The starting design is an 85-residue minibinder that lays its strands and loops against a YkgJ family cysteine cluster protein from a Deltaproteobacteria bacterium. All structures and shifts in binding described here come from computation, not experiment.

Target sequence: MKAFECKMCGECCWGRGISVSEKEIKRIADFLGIKEEDFKRQYCVLNRDRYELKTKESGYCVFLKKSEKGKICAIHPVKPDICKKWPFFKSIVSDRHEWRIAMDACPGINRNCSFEDFVKQAIDEYPELYS

Starting design: QLFRLRFRVRPRRSKSDEREYRRRVERALRFLREEFGVEPRTLRRIRRLLLEAYDRGYQAALRRRRDGRYVVQVFRGDDLKSVIV

In silico complex, binder last:
Amino acid sequence: MKAFECKMCGECCWGRGISVSEKEIKRIADFLGIKEEDFKRQYCVLNRDRYELKTKESGYCVFLKKSEKGKICAIHPVKPDICKKWPFFKSIVSDRHEWRIAMDACPGINRNCSFEDFVKQAIDEYPELYS
Amino acid sequence: QLFRLRFRVRPRRSKSDEREYRRRVERALRFLREEFGVEPRTLRRIRRLLLEAYDRGYQAALRRRRDGRYVVQVFRGDDLKSVIV
Repeated sequence: MKAFECKMCGECCWGRGISVSEKEIKRIADFLGIKEEDFKRQYCVLNRDRYELKTKESGYCVFLKKSEKGKICAIHPVKPDICKKWPFFKSIVSDRHEWRIAMDACPGINRNCSFEDFVKQAIDEYPELYS
Repeated sequence: QLFRLRFRVRPRRSKSDEREYRRRVERALRFLREEFGVEPRTLRRIRRLLLEAYDRGYQAALRRRRDGRYVVQVFRGDDLKSVIV
């Protein structure tokens, strides 16, 4: 039984200004078959000194798309590293309080698993970060 | 049935952007007071956290928990902090 498994609810794509590095911009632009300049103009906003992915008026990321099986990222194979890591952020993995709050928003976090089970999965998936 | 509000820092920080952000904050606080009877001390704490997020260039979200308390989440990337108020 996994302590986290994505349920394609799309809620992790709400309310976040997803920062993208130059490497990530290149990776995503290459996947989409467009130039980096065009990707920045079409899909990013500059927030102070950082590029962030655009959001729709609803607050959801521009790449969140509805499908028959749920809501899925249109750039899933090359999504930003921060999106790949959700919910295994250091702030969440290190704090039972943050884990409970994340669980309120993310149905993929299994209520029947303990925090220790959650941390174990984080270590298994990101051994360089948490072991 | 979670109550949720999102406070984004606009791409360009200007005096008009700051005024608009403050207006959105005050509108949200008025809603909380009128619809849920939130105490003035709690409203002041929420205001402080949201204005600090603006100053630091962080995103913020205000959520109502099942127990009726509010959480302010402040984040930039995976730098996330949640405060129950």

The binder's first strand covers target Trp14, its second reaches target Asp104, and its third lies against target Arg16 and Arg50. The following loop meets target Lys85, and the fourth strand runs along target Ser91, Glu98 and Ile101. Every change is made to the template, the best binder so far.

## Trial 1

What do Leu5Lys and Ser82Asp do, given that Leu5 grazes target Trp14 while Ser82 hydrogen-bonds to target Glu98 and rests on Ile101? The pair is predicted to be highly deleterious, and no reliable pose emerges. Repulsion between Asp82 and the target's Glu98 is one possible cause.

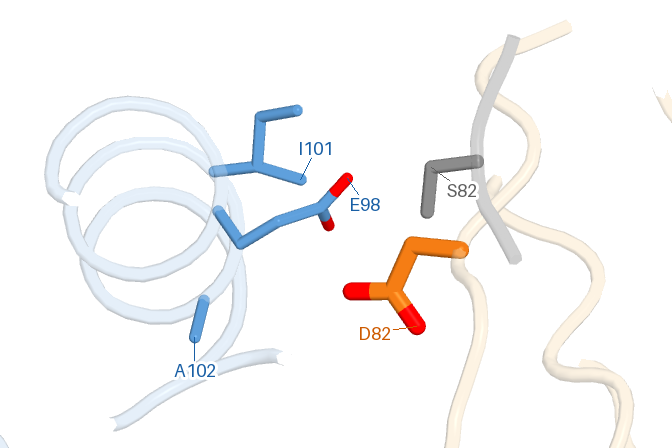
Ser82Asp near target Glu98, Ile101 and Ala102, with the old side chain gray, the new one orange and target residues blue. Only one of the repeated predictions is pictured each time, with dashes for its possible hydrogen bonds; the text goes by what most predictions agree on, which may be fewer bonds.

## Trial 2

Arg4 forms a salt bridge with target Glu11 and lies on Trp14, while Arg13 touches the like-charged target Arg48. How do Arg4Ser and Arg13Trp fare? Predicted binding is reduced, and the binder's placement becomes uncertain. Losing the bridge may outweigh any relief from repulsion.

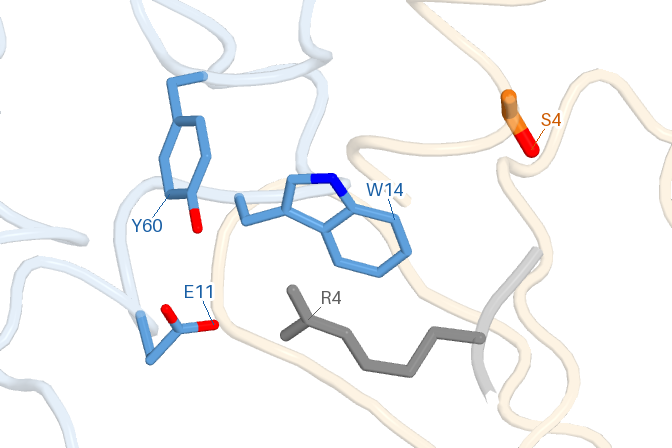
Arg4Ser, laid onto the earlier pose, with target Glu11, Trp14 and Tyr60.

## Trial 3

Does Arg56Ser matter, at a helix position with no stable target contact? It is predicted to be neutral and is not kept. Serine only brushes target Arg48, suggesting a peripheral site.

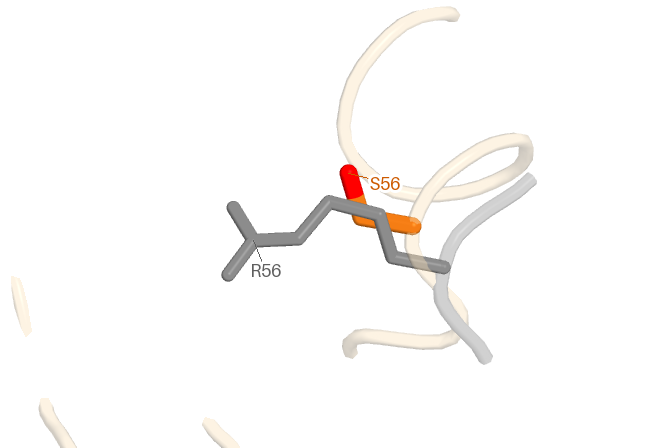
Arg56Ser, with no target residue close enough to draw.

## Trial 4

Arg6 lies against target Trp14 and Gly15 and hydrogen-bonds to the backbone of Gly59. What follows from Arg6Met? Predicted binding is unchanged, and so is the template. Methionine contacts all three residues, so nonpolar packing may suffice here.

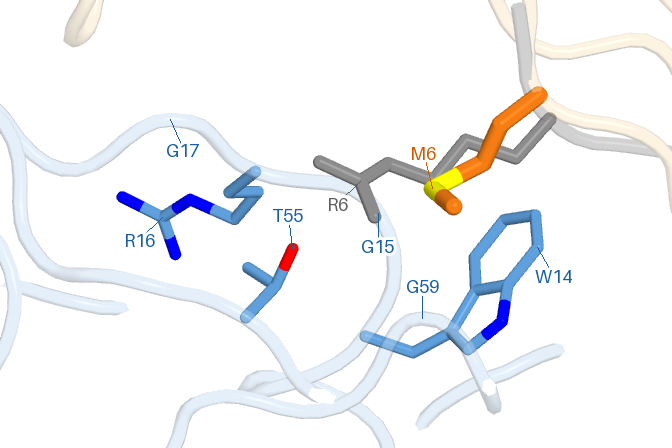
Arg6Met among target Trp14, Gly15, Arg16, Gly17, Thr55 and Gly59.

## Trial 5

What about Arg10Asn, in a loop where the arginine just grazes target Asn47? This is expected to enhance affinity, and the variant becomes the template. Asparagine only skims target Asn47 and Arg48, so the contacts do not explain the gain.

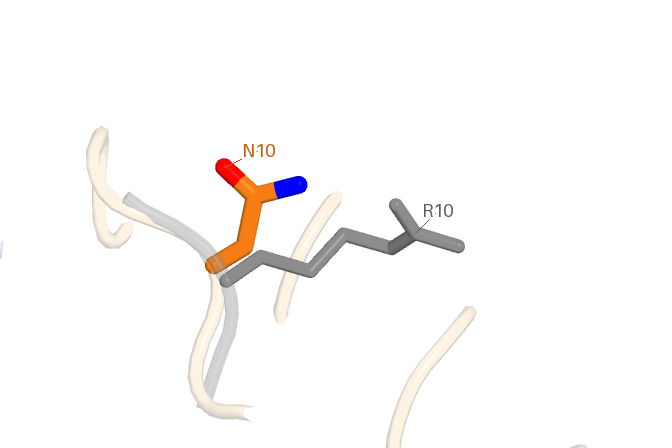
Arg10Asn, with no target residue within drawing range.

## Trial 6

Arg4 now hydrogen-bonds to target Tyr60 as well as meeting Glu11 and Trp14. What does Arg4Leu do? The modelled interaction gets much weaker, with no dependable pose. Leucine, like serine earlier, lacks arginine's reach, charge and hydrogen-bond donors, which this site probably needs.

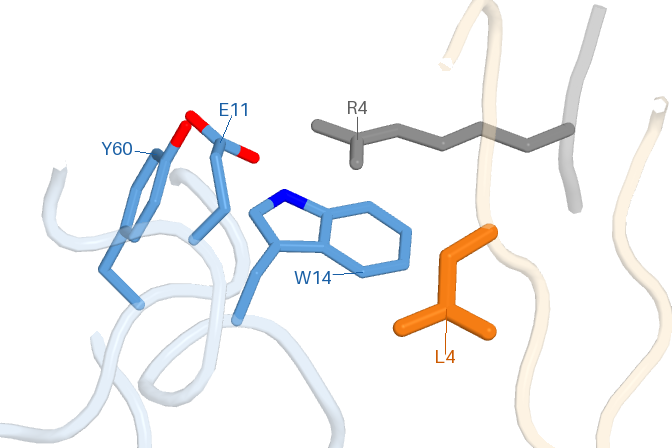
Arg4Leu beside target Glu11, Trp14 and Tyr60.

## Trial 7

Arg8 lightly touches target Val45 and Thr55, Gln73 grazes target Ile101, and Gly77 skims target Arg16, Gly17, Ser19 and Ile82. How do Arg8Met, Gln73Glu and Gly77Phe act together? They are predicted to be severely damaging, and the binder cannot be placed reliably. Phenylalanine may crowd the loop, though no change is isolated.

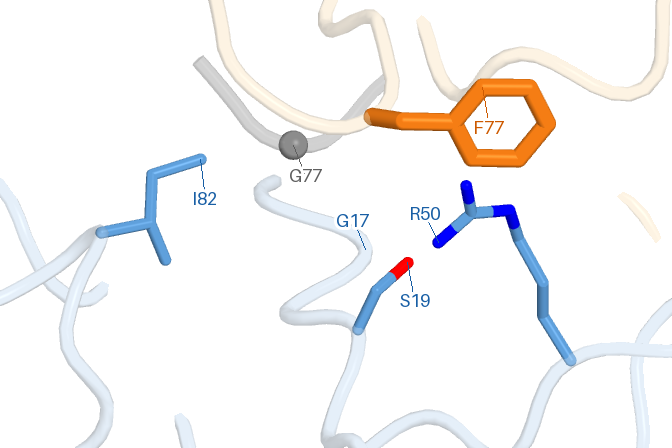
Gly77Phe near target Gly17, Ser19, Arg50 and Ile82.

## Trial 8

Gln59 contacts target Arg16 and Gly17 and hydrogen-bonds to Glu52; Leu80 touches target Ile92 and makes a backbone hydrogen bond to Ser91. What comes of Gln59Asn and Leu80Ile? Predicted binding is greatly improved, and both enter the template.

Both hydrogen bonds persist, Ile80 meets target Phe89, and new backbone hydrogen bonds join binder Asp78 and Ser82 to target Ser91 and His97, respectively. Strand-favoring isoleucine and the shorter asparagine may seat the binder more closely, but their contributions cannot be separated.

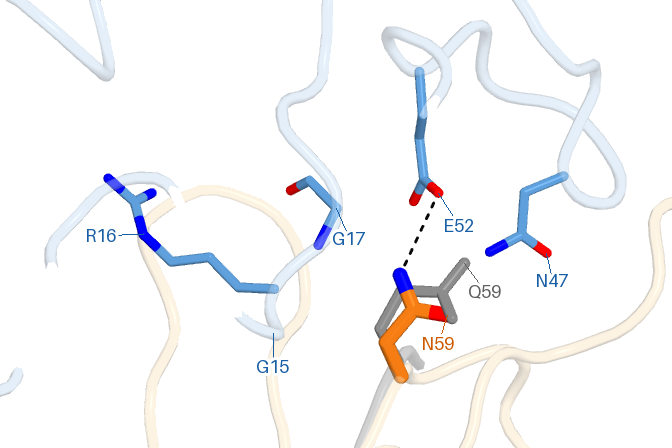
Gln59Asn with target Gly15, Arg16, Gly17, Asn47 and Glu52.

## Trial 9

What happens with Asp55Tyr, Ala60Leu and Gly77Trp? Asp55 grazes target Arg48, Ala60 target Gly15, and Gly77 target Arg16, Ser19 and Ile82. The set is expected to reduce affinity sharply. Trp77 presses on target Ser19 and Arg50, while binder Asp78 loses target Ile82 and its bridge to Lys85. Bulk at position 77 again seems to disturb the loop.

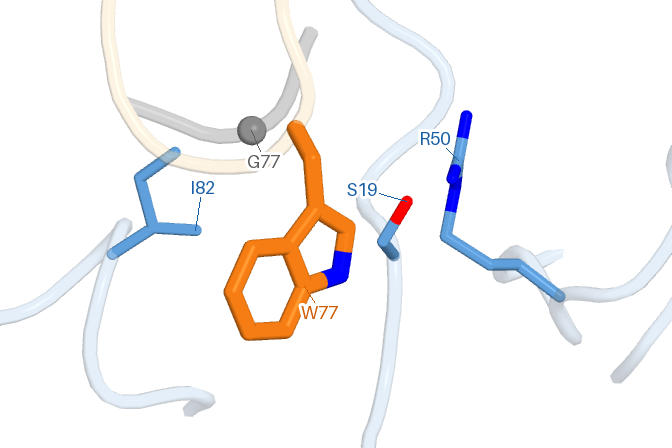
Gly77Trp beside target Ser19, Arg50 and Ile82.

## Trial 10

Leu5 grazes target Trp14, Ala61 rests on it, and Asp78 engages target Ile82, Lys85, Phe89 and Ser91. Where do Leu5Glu, Ala61Val and Asp78Glu lead? Together they are predicted to be beneficial, and all are carried forward.

Glu5 stays marginal, Val61 adds contact with target Gly15, and Glu78 lies along target Lys85 while keeping the salt bridge. Binder Arg63 also pairs with target Asp104. Slightly larger side chains at 61 and 78 may fill the interface better.

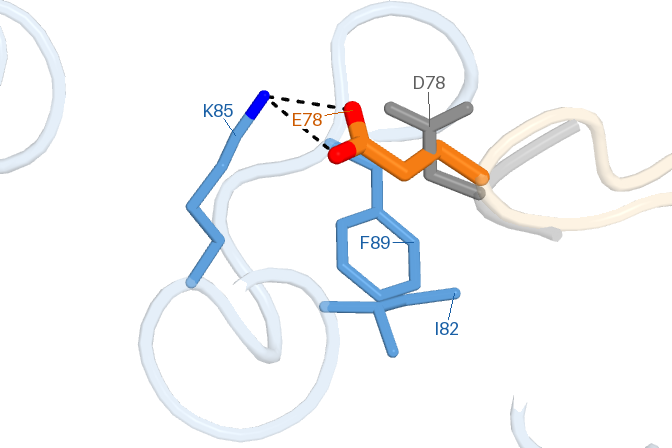
Asp78Glu with target Ile82, Lys85 and Phe89.

## Trial 11

Arg76 pairs with target Asp49 but also lies against the positive target Arg50. What does reversing its charge with Arg76Asp do? The change is predicted to be tolerated, without a gain, and is not adopted. Aspartate hardly reaches Arg50, so lost attraction and lost repulsion may cancel.

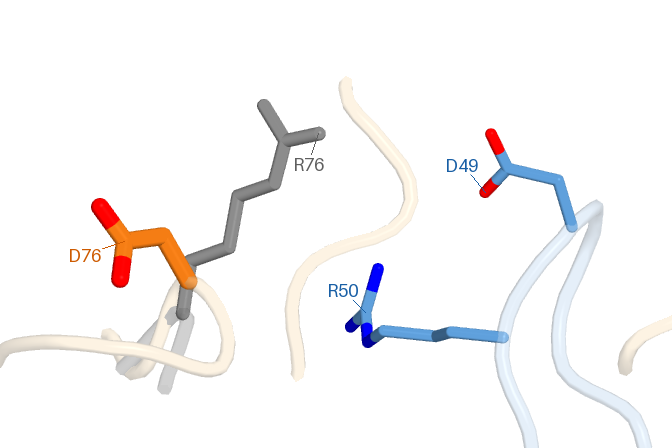
Arg76Asp near target Asp49 and Arg50.

## Trial 12

With Gln73 resting on target Ile101 and Phe75 on target Arg16, how do Gln73Phe and Phe75Val fare? Predicted binding is greatly reduced. The binder adopts a different pose, with Phe73 on target Trp86 and Ala105, and Val75 on target Ile82 and Phe89. These hydrophobic contacts apparently cannot replace the earlier arrangement.

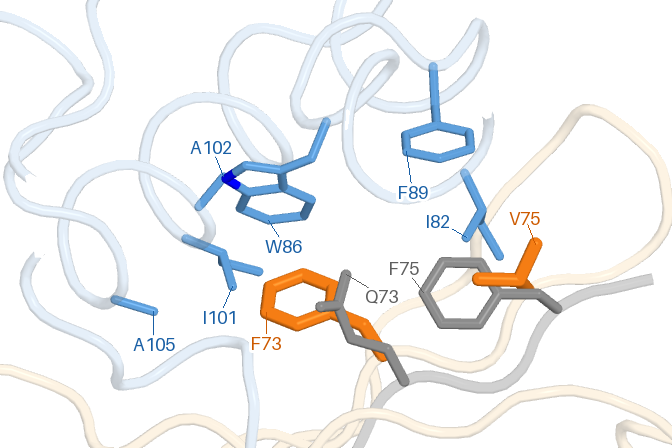
Gln73Phe and Phe75Val, with the old binder laid onto the new pose, near target Ile82, Trp86, Phe89, Ile101 and Ala105.

## Trial 13

Arg63 bridges to target Asp104, while Arg56 and Lys81 brush target Arg48 and Glu98, respectively. What results from Arg56Gln, Arg63Trp and Lys81Met? The modelled interaction gets weaker. Gln56 gains a backbone hydrogen bond to Arg48, Met81 stays marginal, and Trp63 settles on target Ile101. Trading a charge pair for packing may contribute to the loss.

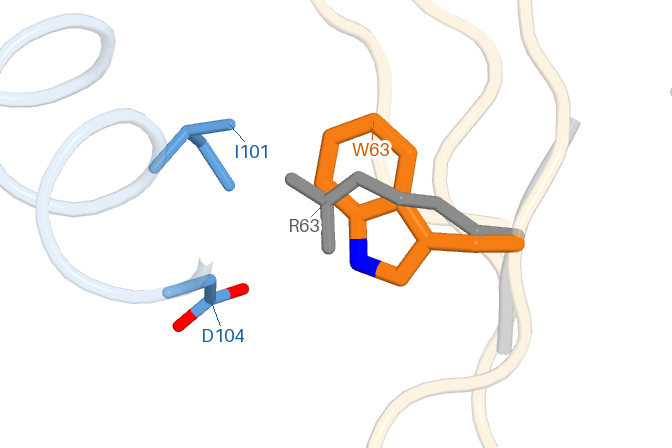
Arg63Trp with target Ile101 and Asp104.

## Trial 14

What of Glu5Met and Phe75Ile, where Glu5 skims target Trp14 and Phe75 covers target Arg16? They are predicted to be deleterious. Met5 has no lasting contact, and Ile75 still meets Arg16, but the pose shifts and binder Arg4 loses target Trp14 and Tyr60. The binder moves in both trials that replace Phe75, hinting that its flat ring helps set the pose.

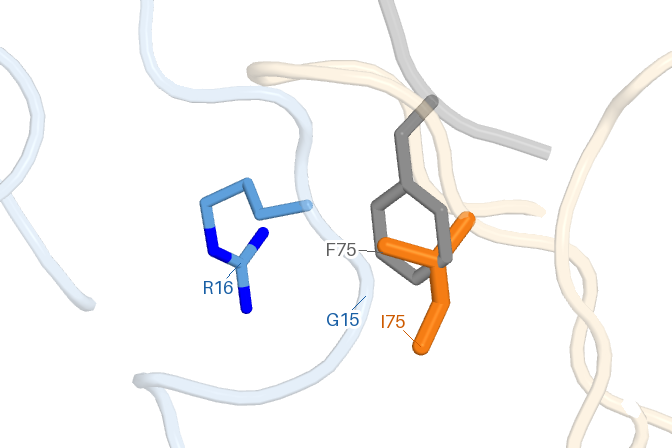
Phe75Ile beside target Gly15 and Arg16.

## Trial 15

Asp55 grazes target Arg48, Arg65 pairs with target Asp104, and Arg76 meets target Asp49 and Arg50. How do Asp55Trp, Arg65Asn and Arg76Glu combine? They are expected to reduce affinity. Glu76 bridges to Arg50, but Trp55 finds no stable partner and Asn65 scarcely reaches Asp104, which may be the costlier loss.

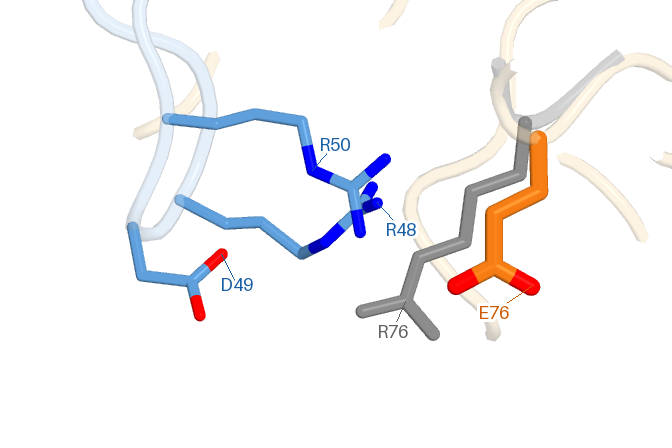
Arg76Glu near target Arg48, Asp49 and Arg50.

## Trial 16

What does Arg65Asn do alone, replacing a salt-bridge partner of target Asp104? Predicted binding is reduced. Asn65 holds no steady contact, and binder Arg63 also lets go of Asp104. A long, positive side chain seems important at 65, and its removal could account for the previous result.

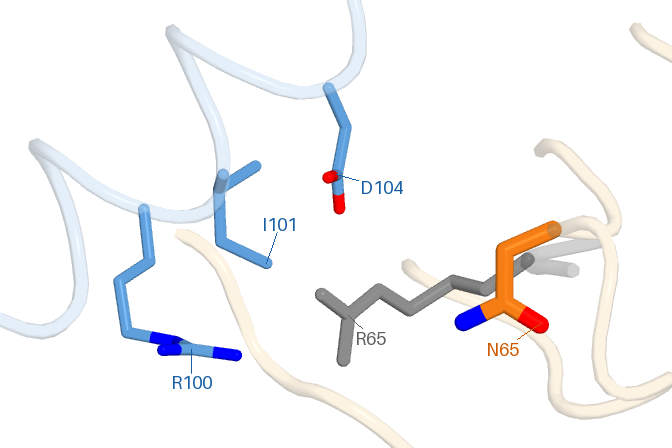
Arg65Asn with target Arg100, Ile101 and Asp104.

## Trial 17

Arg65 pairs with target Asp104, and Glu78 with target Lys85 amid Ile82, Phe89 and Ser91. What follows from Arg65Ser and Glu78Asn? The modelled interaction gets far weaker. Ser65 merely brushes Asp104, and Asn78 turns to target Ser19 while still touching Ile82. Removing both charge pairs is the likely cause, even though binder Arg66 picks up Asp104.

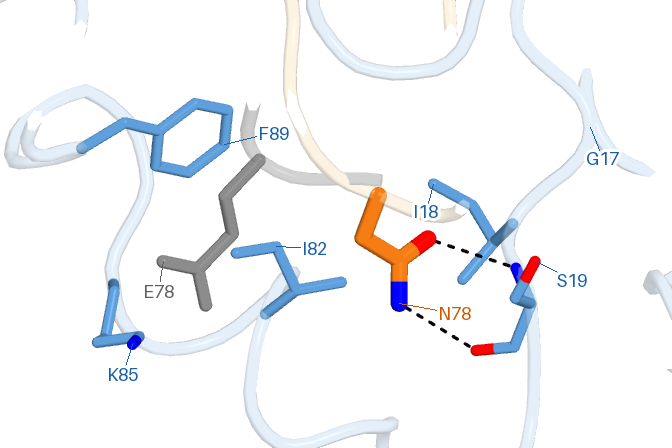
Glu78Asn among target Gly17, Ile18, Ser19, Ile82, Lys85 and Phe89.

## Trial 18

Arg6 lies on target Trp14, Gly15 and Gly59 and hydrogen-bonds to the backbone of Lys56 and Glu57; Ile84 rests on target His97 and Ile101. What do Arg6Asp and Ile84Asp bring? The pair is predicted to be neutral, so the template stands. Asp6 keeps only Trp14, and Asp84 grazes its former partners. New hydrogen bonds from binder Arg8 and Arg56 to target Thr55 and Arg48 may compensate.

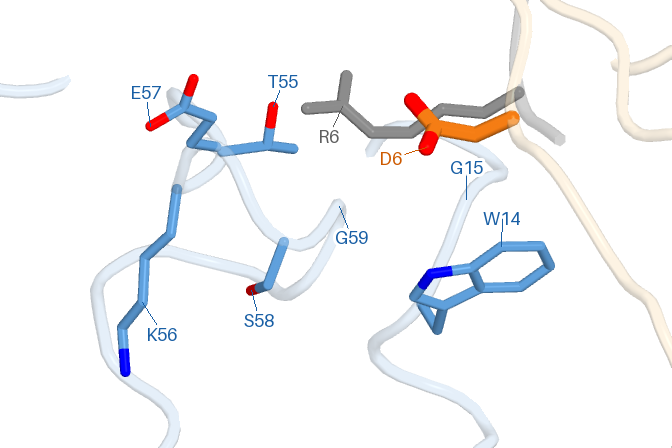
Arg6Asp near target Trp14, Gly15 and the loop from Thr55 to Gly59.

## What the target favors

The best design is the template from trial 10, carrying Leu5Glu, Arg10Asn, Gln59Asn, Ala61Val, Asp78Glu and Leu80Ile. Its predicted binding is greatly improved over the start, and its interface is modelled with confidence.

Final design: QLFRERFRVNPRRSKSDEREYRRRVERALRFLREEFGVEPRTLRRIRRLLLEAYDRGYNAVLRRRRDGRYVVQVFRGEDIKSVIV

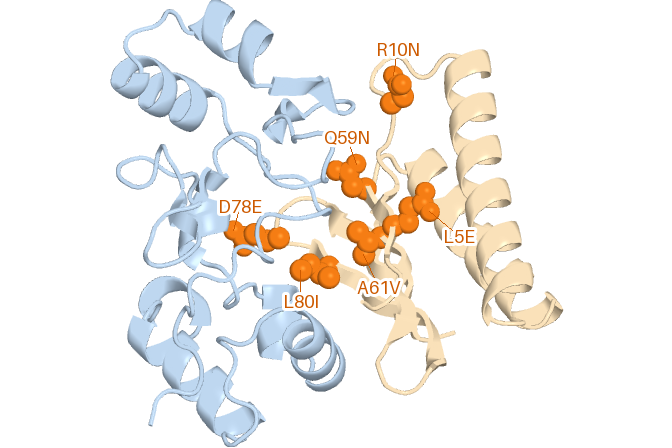
The final complex, with the target pale blue, the binder pale orange and side chains that differ from the start as orange spheres.

The predictions favor long, charged side chains at three binder positions: Arg4 for target Glu11, Trp14 and Tyr60, Arg65 for target Asp104, and Glu78 for target Lys85. Single changes support the two arginines, while the evidence for Glu78 comes from combinations.

Combined changes also point to a short polar Asn59 facing target Glu52, compact hydrophobic Val61 and Ile80 on target Trp14 and Phe89, aromatic Phe75 over target Arg16, and small, uncharged Ser82 beside target Glu98. Binder positions 6, 56, 76 and 84 appear more forgiving.

The predictions argue against removing the three charge pairs and, less certainly, against bulk in place of binder Gly77, an acid at 82, or aromatic rings at 63 and 73.